Changing a minibinder against a Paenibacillus JAB domain-containing protein

The target, a JAB domain-containing protein from Paenibacillus or one domain of it: MMIRVNRAIYKTWINHFKNYLPEEACGFIYGYWDEGEAIVSSFVWVPNVADNPEHSFQMGPADIMRLLEDSAPESGASISRNPNKAFIIGMFHSHPGPPVPSTEDLDGIRLWPQLPTYWIVSCTAGIEPDIAVYAVSTLLTSVLTGEPFGTIPLSFDA

The starting 65-residue minibinder: NHKRPFSKGDELTKEDIEEFYEEVKEELEDIIENGDDLSEKDKKKVIMRLKIKLGMLEPLMKQVQ

The predicted pose of the binder on its target:
Amino acid sequence: MMIRVNRAIYKTWINHFKNYLPEEACGFIYGYWDEGEAIVSSFVWVPNVADNPEHSFQMGPADIMRLLEDSAPESGASISRNPNKAFIIGMFHSHPGPPVPSTEDLDGIRLWPQLPTYWIVSCTAGIEPDIAVYAVSTLLTSVLTGEPFGTIPLSFDA
Amino acid sequence: NHKRPFSKGDELTKEDIEEFYEEVKEELEDIIENGDDLSEKDKKKVIMRLKIKLGMLEPLMKQVQ
């Protein structure tokens, strides 16, 4: 699998994480699949409502629900049957360590077994951000088996 | 019989999430049974989107009391 994203959209998004420091930032990736590639349409930031937001992240249920309800009606409408309609294809968050899931991250992702991808941004003051993207199914399998997991490559459009 | 979408001024209830879950589930069932206007490839994309949406609603129902 490969993920394709517009370079300008990516640069704006990845360089915005520093504005949340010292807190972890989080949100969702919207897009669709085309010919075995994931096509990123946008990034949507969600407030981090964790009790200790410098060391953890939590998205509020009402914020998530609003995002799931947003846009055109799903039932009966012909636009809801559009195969290339943008929808949630991943979750992202940042932390200061390497872009590798912590034990806490893995525990949290168990709540989202149907989510396709999990994106981790390493964000530290004065350092260029780094990123790794994971398939959630691969992370969940690794938790059960102890097998190592790899990353999904990003490719950038001009 | 369509309820008003959750608004910022209302507190989210488990019943709100359950109602939306059933709406999405009905939409999924409809595309499976009546989605012949789409190619099989496109139908699978729509089904996957709806399954992801259902899968995100399930943990929300568990978090809200």

The target's site combined a largely hydrophobic surface (Pro61, Ile64, Met65, Leu68, Phe87, Ile88, Trp112) with charged Glu69 and a loop bearing Arg81. The binder met it with two helices and adjoining loops. All structures and binding effects here were computed, not measured.

In step 1, the binder with D30E, K45V and I52V was predicted to roughly match the starting design, which was kept. Position 30 lost its salt bridge to the target's Arg81, position 45 its hydrogen bonds, and position 52 traded the target's Phe87 for Gln114. Apparently these contacts were dispensable or compensated.

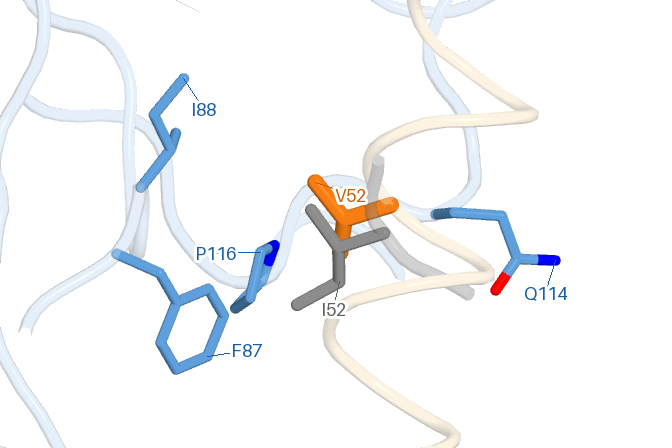
I52V near target Phe87, Ile88, Gln114 and Pro116, with the old side chain gray, the new orange and target residues blue. In every panel, a dashed line is a polar contact in that particular model; the description keeps to bonds found in a majority of the models.

In step 2, D30A, D42F, L57R and Q63N greatly weakened predicted binding. No reliable pose emerged, so any explanation is tentative. The binder's Leu57 had rested on the target's Leu68, a greasy neighbor ill-suited to arginine.

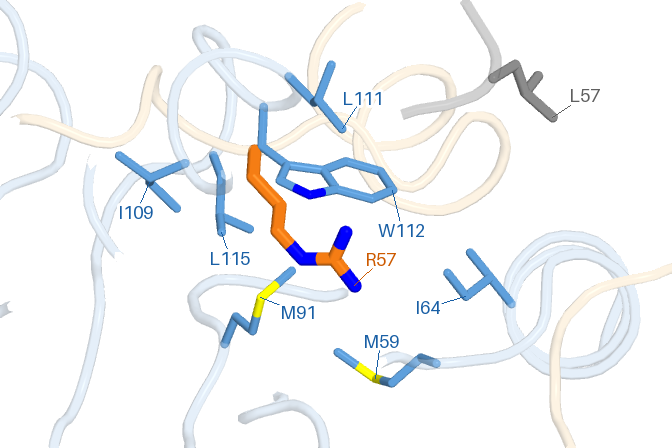
L57R overlaid on the earlier pose, near target Ile64, Leu111, Trp112 and Leu115.

In step 3, the binder bearing L12W, D42W, K45L and V64W underperformed the starting design in the prediction. Its Leu12 had fitted against the target's Pro61, Ala62 and Met65; tryptophan, perhaps too bulky, lay on Met65 and Glu69 instead. Contacts with the target's Arg81 also rearranged.

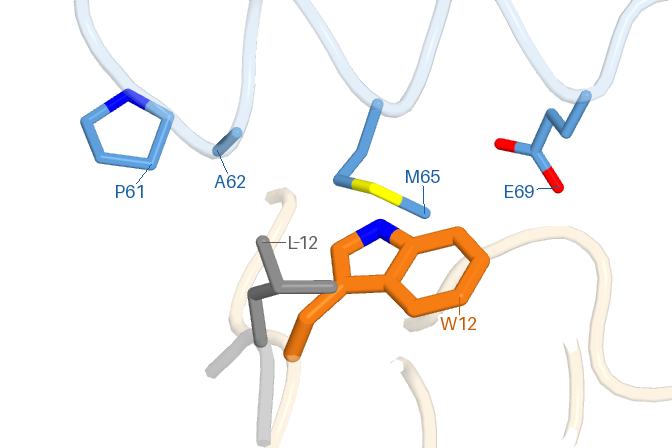
L12W beside target Pro61, Ala62, Met65 and Glu69.

In step 4, the binder with D16A, L50F and L60I was expected to bind about as well as the starting design, which stayed. Binder positions 16 and 50 hardly engaged the target either way. Isoleucine at 60, as large and nonpolar as leucine, preserved the packing on the target's Pro61, Ile64 and Met65.

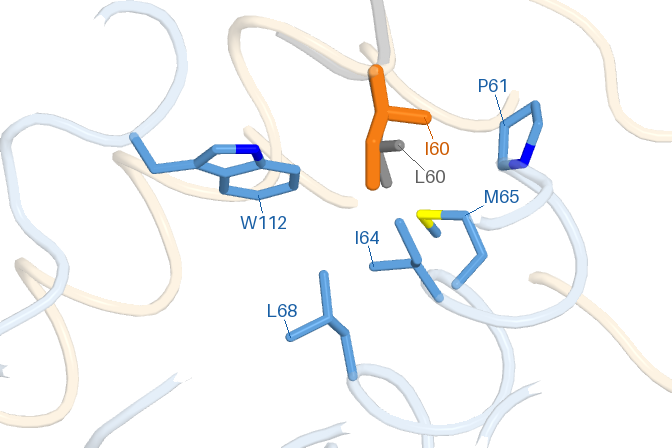
L60I beside target Pro61, Ile64 and Met65.

In step 5, D42M, R49Q and Q63V weakened predicted binding. The binder's Arg49, in the second helix, had donated hydrogen bonds to the target's backbone at Ser80 and Asn82. The shorter glutamine bonded to Ile88's backbone instead, and first-helix contacts with the target's Arg81 vanished, suggesting a looser hold on that loop.

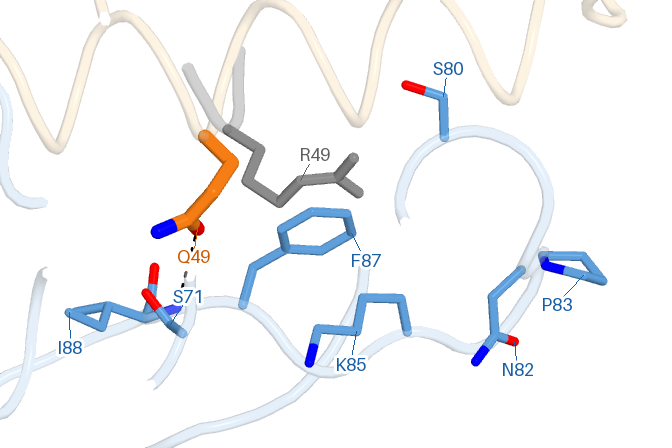
R49Q near target Ser80, Asn82, Phe87 and Ile88.

In step 6, the binder bearing S7K, D16Y, K53I and Q63M was predicted to outperform the starting design, and became the best design so far. Its Tyr16 lay on the target's Met65 and hydrogen-bonded to Glu69, a carboxylate that aspartate would tend to repel. Ile53 packed on the target's Ser71 and Ala72, where lysine had only grazed Leu68. Met63 added the target's Trp112 to its Pro61 contact, while position 7 stayed clear. The added nonpolar contact probably helped, though no single change could be credited.

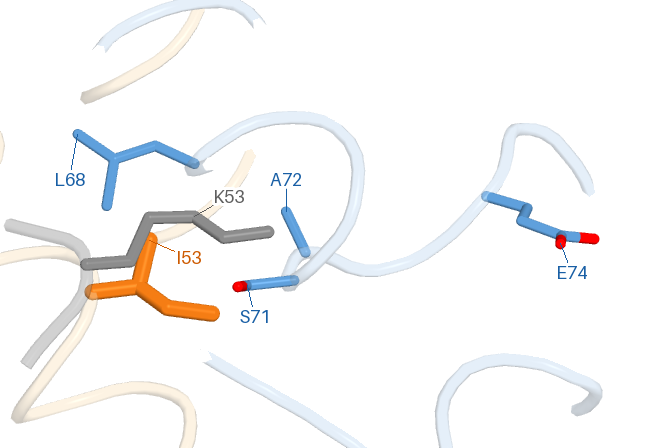
K53I near target Leu68, Ser71 and Ala72.

In step 7, the binder with P5I, I17M, R49H and L50K was predicted to fall far short of the best design so far. Its His49 still met the target's Phe87 but bonded to Ser71's backbone instead of Ser80's, and Lys50 largely gave up leucine's packing on the target's Pro73. Both losses may have mattered.

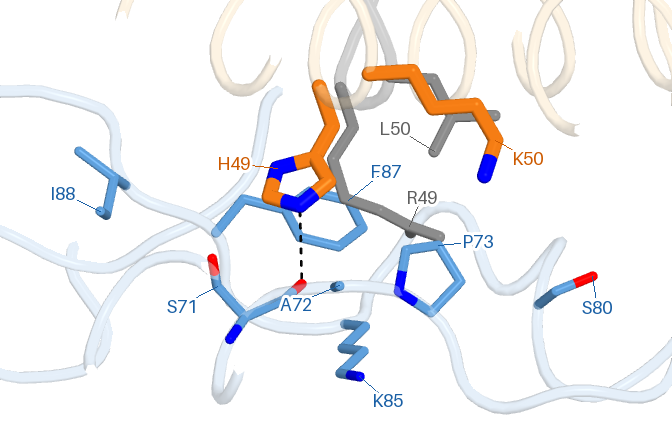
R49H and L50K near target Ser71, Pro73, Ser80 and Phe87.

In step 8, K8P, D37E and R49D lowered predicted affinity. Aspartate at binder position 49, unable to donate hydrogen bonds to backbone carbonyls, kept only the target's Phe87. The binder's Glu37 also lost aspartate's salt bridge to the target's Arg81, so the loop again seemed less well held.

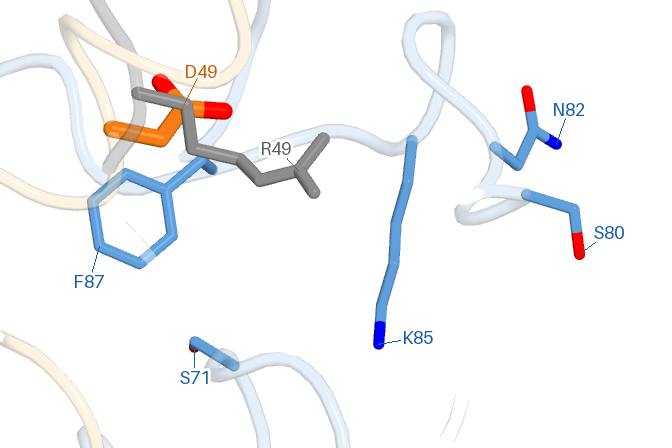
R49D near target Ser80, Lys85 and Phe87.

In step 9, the binder bearing F20Y, E27D, R49P and L57Y badly underperformed the best design so far in the prediction. Its Tyr20 gained a hydrogen bond to the target's Glu69, but positions 27 and 49 lost theirs to Ser80. Proline may also have strained the second helix.

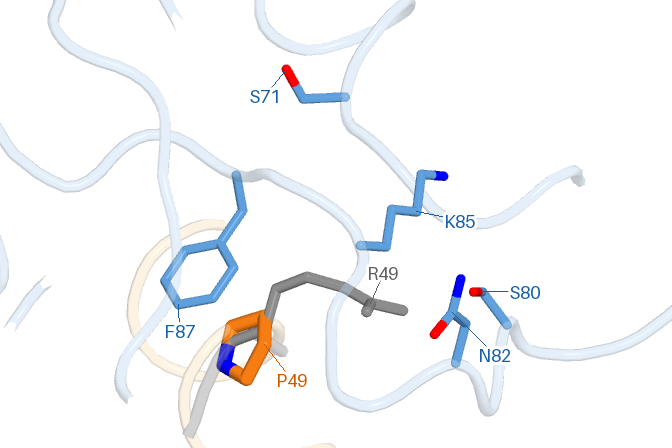
R49P near target Ser80, Lys85 and Phe87.

In step 10, the binder with V24A, E27D, V46F and V64T was expected to bind less well than the best design so far. Its shortened side chains at 24 and 27 no longer reached the target. Phe46 added the target's Asn82 to valine's Arg81 and Pro83 contacts, but neighboring hydrogen bonds to that loop disappeared, possibly through crowding.

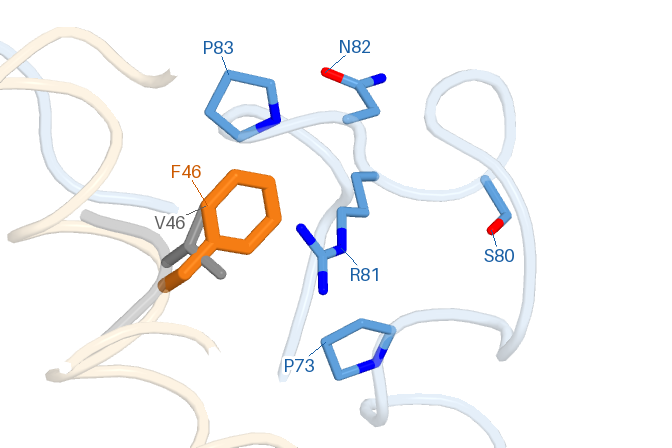
V46F against target Arg81, Asn82 and Pro83.

In step 11, F6L, I52L and P59T strengthened predicted binding and were carried forward into a new best design so far. The binder's Leu6 kept phenylalanine's contacts. Leu52, branching farther from the backbone than isoleucine, retained the target's Phe87 and exchanged Pro116 for Ile88, Gln114 and Leu115. Thr59 preserved proline's packing on the target's Leu111 and Trp112, adding hydrogen bonds to Leu111's backbone and Gln114. These second-helix gains plausibly explained the result, though neither was tested alone.

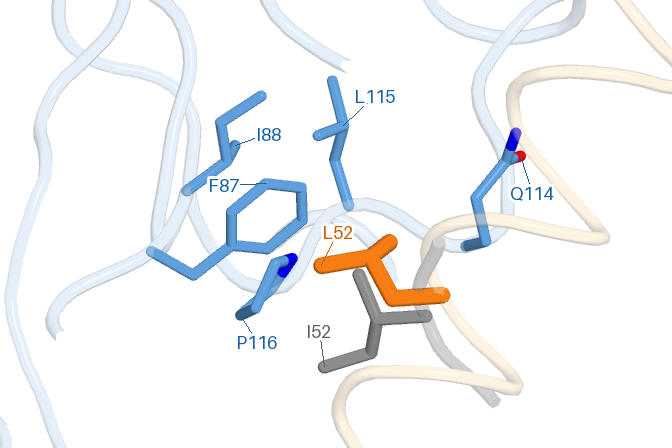
I52L among target Phe87, Ile88, Gln114, Leu115 and Pro116.

In step 12, the binder bearing V24I, M48K, L50R and L57F was predicted to underperform the best design so far. Its Phe57 kept leucine's partners and Lys48 still lay on the target's Trp33. Positions 24 and 50, however, both left the target's Ile79, and uncovering that hydrophobic side chain was a likely cost.

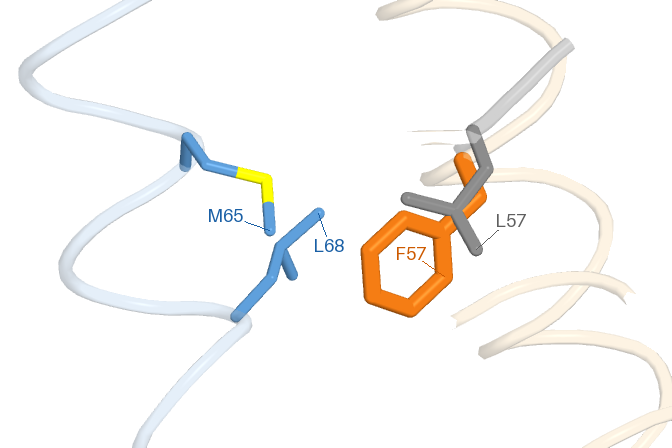
L57F against target Met65 and Leu68.

In step 13, the binder with L12M, T59N and L60A was predicted to bind far more weakly than the best design so far. Its Met12 preserved leucine's contacts, but Asn59 lost the target's Trp112 and Gln114. Ala60 reached only the target's Pro61, probably leaving a gap over Ile64 and Met65.

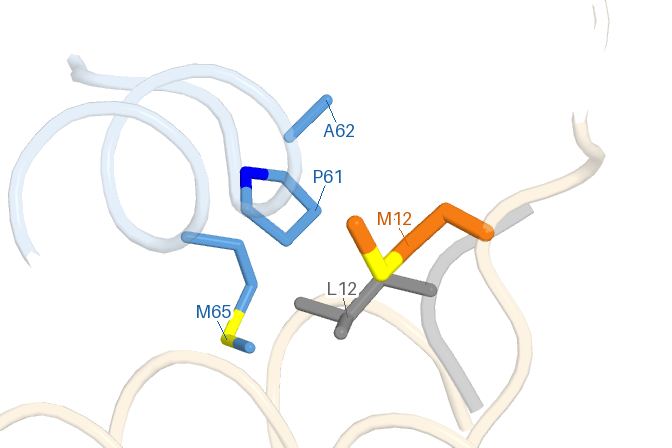
L12M against target Pro61, Ala62 and Met65.

In step 14, P5A, L6M and L60Q sharply weakened predicted binding. The binder's Ala5 loosened from the target's Glu69, while Met6 kept its backbone bond there. Gln60 hydrogen-bonded to the target's Pro61 backbone but lost the Met65 packing; a polar amide was probably a poor substitute for leucine on this patch.

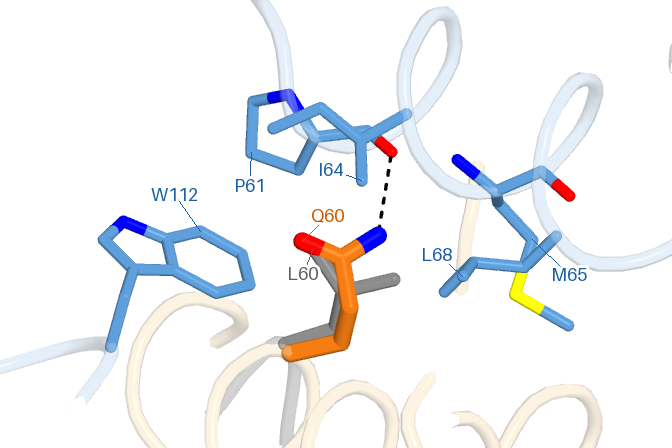
L60Q beside target Pro61, Ile64 and Met65.

In step 15, the binder bearing Y16D, F20A, L38K and R49H fell below the best design so far in the prediction. Without their rings, binder positions 16 and 20 only brushed the target's Met65, and His49 lacked arginine's backbone bonds. A new hydrogen bond from the binder's Lys38 to the target's Arg81 backbone apparently could not compensate.

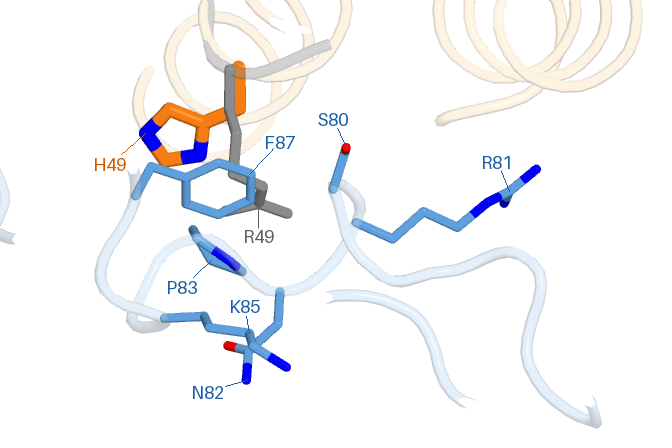
R49H near target Ser80, Asn82 and Phe87.

In step 16, the binder with P5V, L6I, I17D and K45S was expected to bind much less well than the best design so far. Its positions 5 and 6 came off the target, and Leu12 lost the target's Pro61, Ala62 and Met65. The N-terminal loop seemed to have peeled away, though the contacts did not reveal which change was responsible.

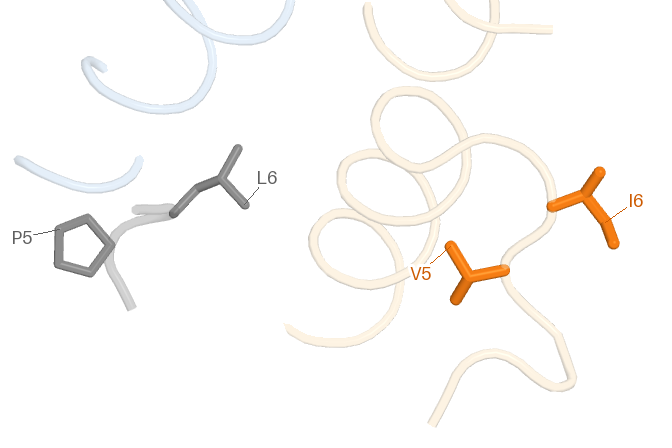
L6I and P5V, with the old binder overlaid on the new pose and no target residue near enough to draw.

In step 17, L6I, R49E and L52V reduced predicted affinity. The pose shifted: the binder's Ile6 lost the backbone bond to the target's Glu69, Glu49 and Val52 each kept only the target's Phe87, and salt bridges to its Arg81 broke. Valine had been tolerated in place of isoleucine at 52, but apparently lacked leucine's reach.

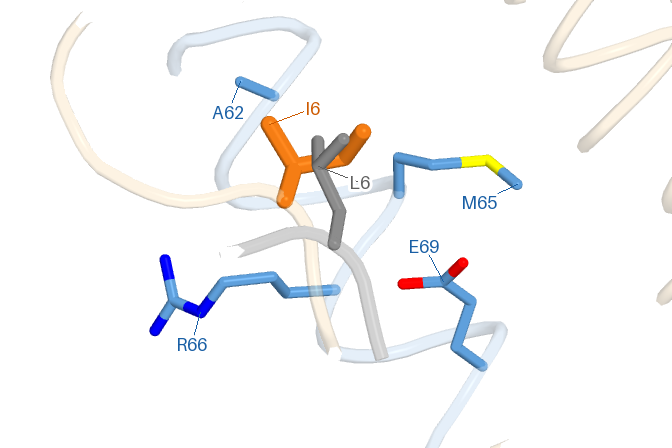
L6I near target Ala62, Met65, Arg66 and Glu69.

In step 18, the binder bearing Y16D, K45F and L52Y was predicted to underperform the best design so far. Its Asp16 again surrendered tyrosine's hold on the target's Met65 and Glu69, and Phe45 made only glancing contact. Tyr52 lay on the target's Phe87 and Pro116, perhaps too large to fit where leucine had.

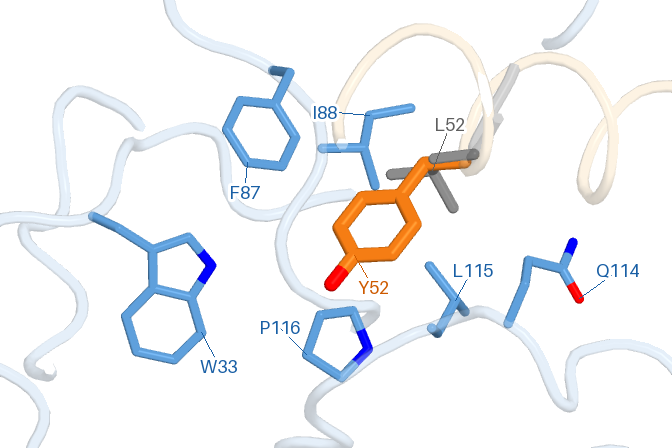
L52Y near target Phe87, Ile88, Gln114, Leu115 and Pro116.

The best design overall came from step 11 and carried F6L, S7K, D16Y, I52L, K53I, P59T and Q63M. It had a confidently modelled interface and was predicted to bind far better than the start.

Its sequence: NHKRPLKKGDELTKEYIEEFYEEVKEELEDIIENGDDLSEKDKKKVIMRLKLILGMLETLMKMVQ

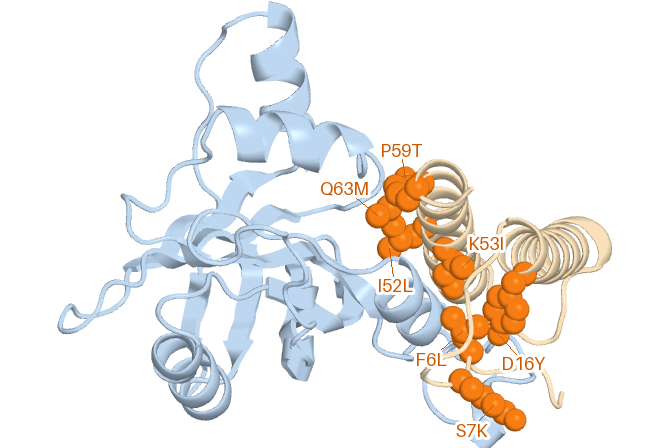
The whole final complex, with the target pale blue, the binder pale orange and side chains differing from the start as orange spheres.

Because changes always came in groups, the preferences at individual positions remain inferences. The predictions favored nonpolar cover for the target's helix from Pro61 to Glu69: leucine or isoleucine at binder position 60, leucines at 12 and 57, and rings at 16 and 20, with Tyr16 bonding to the target's Glu69. Toward the target's Phe87, Trp112 and Gln114, they favored the binder's Leu52, Ile53, Met63 and hydrogen-bonding Thr59, around the unchanged Met56. Along the target's loop, they favored the binder's Arg49 bonding to backbone carbonyls, with nonpolar residues at 24 and 50 covering the target's Ile79.

They disfavored every replacement tried for the binder's Arg49, small or polar residues at 60, a return to aspartate at 16, charges at 50 or 57, isoleucine at 6, and large rings at 12 or 52.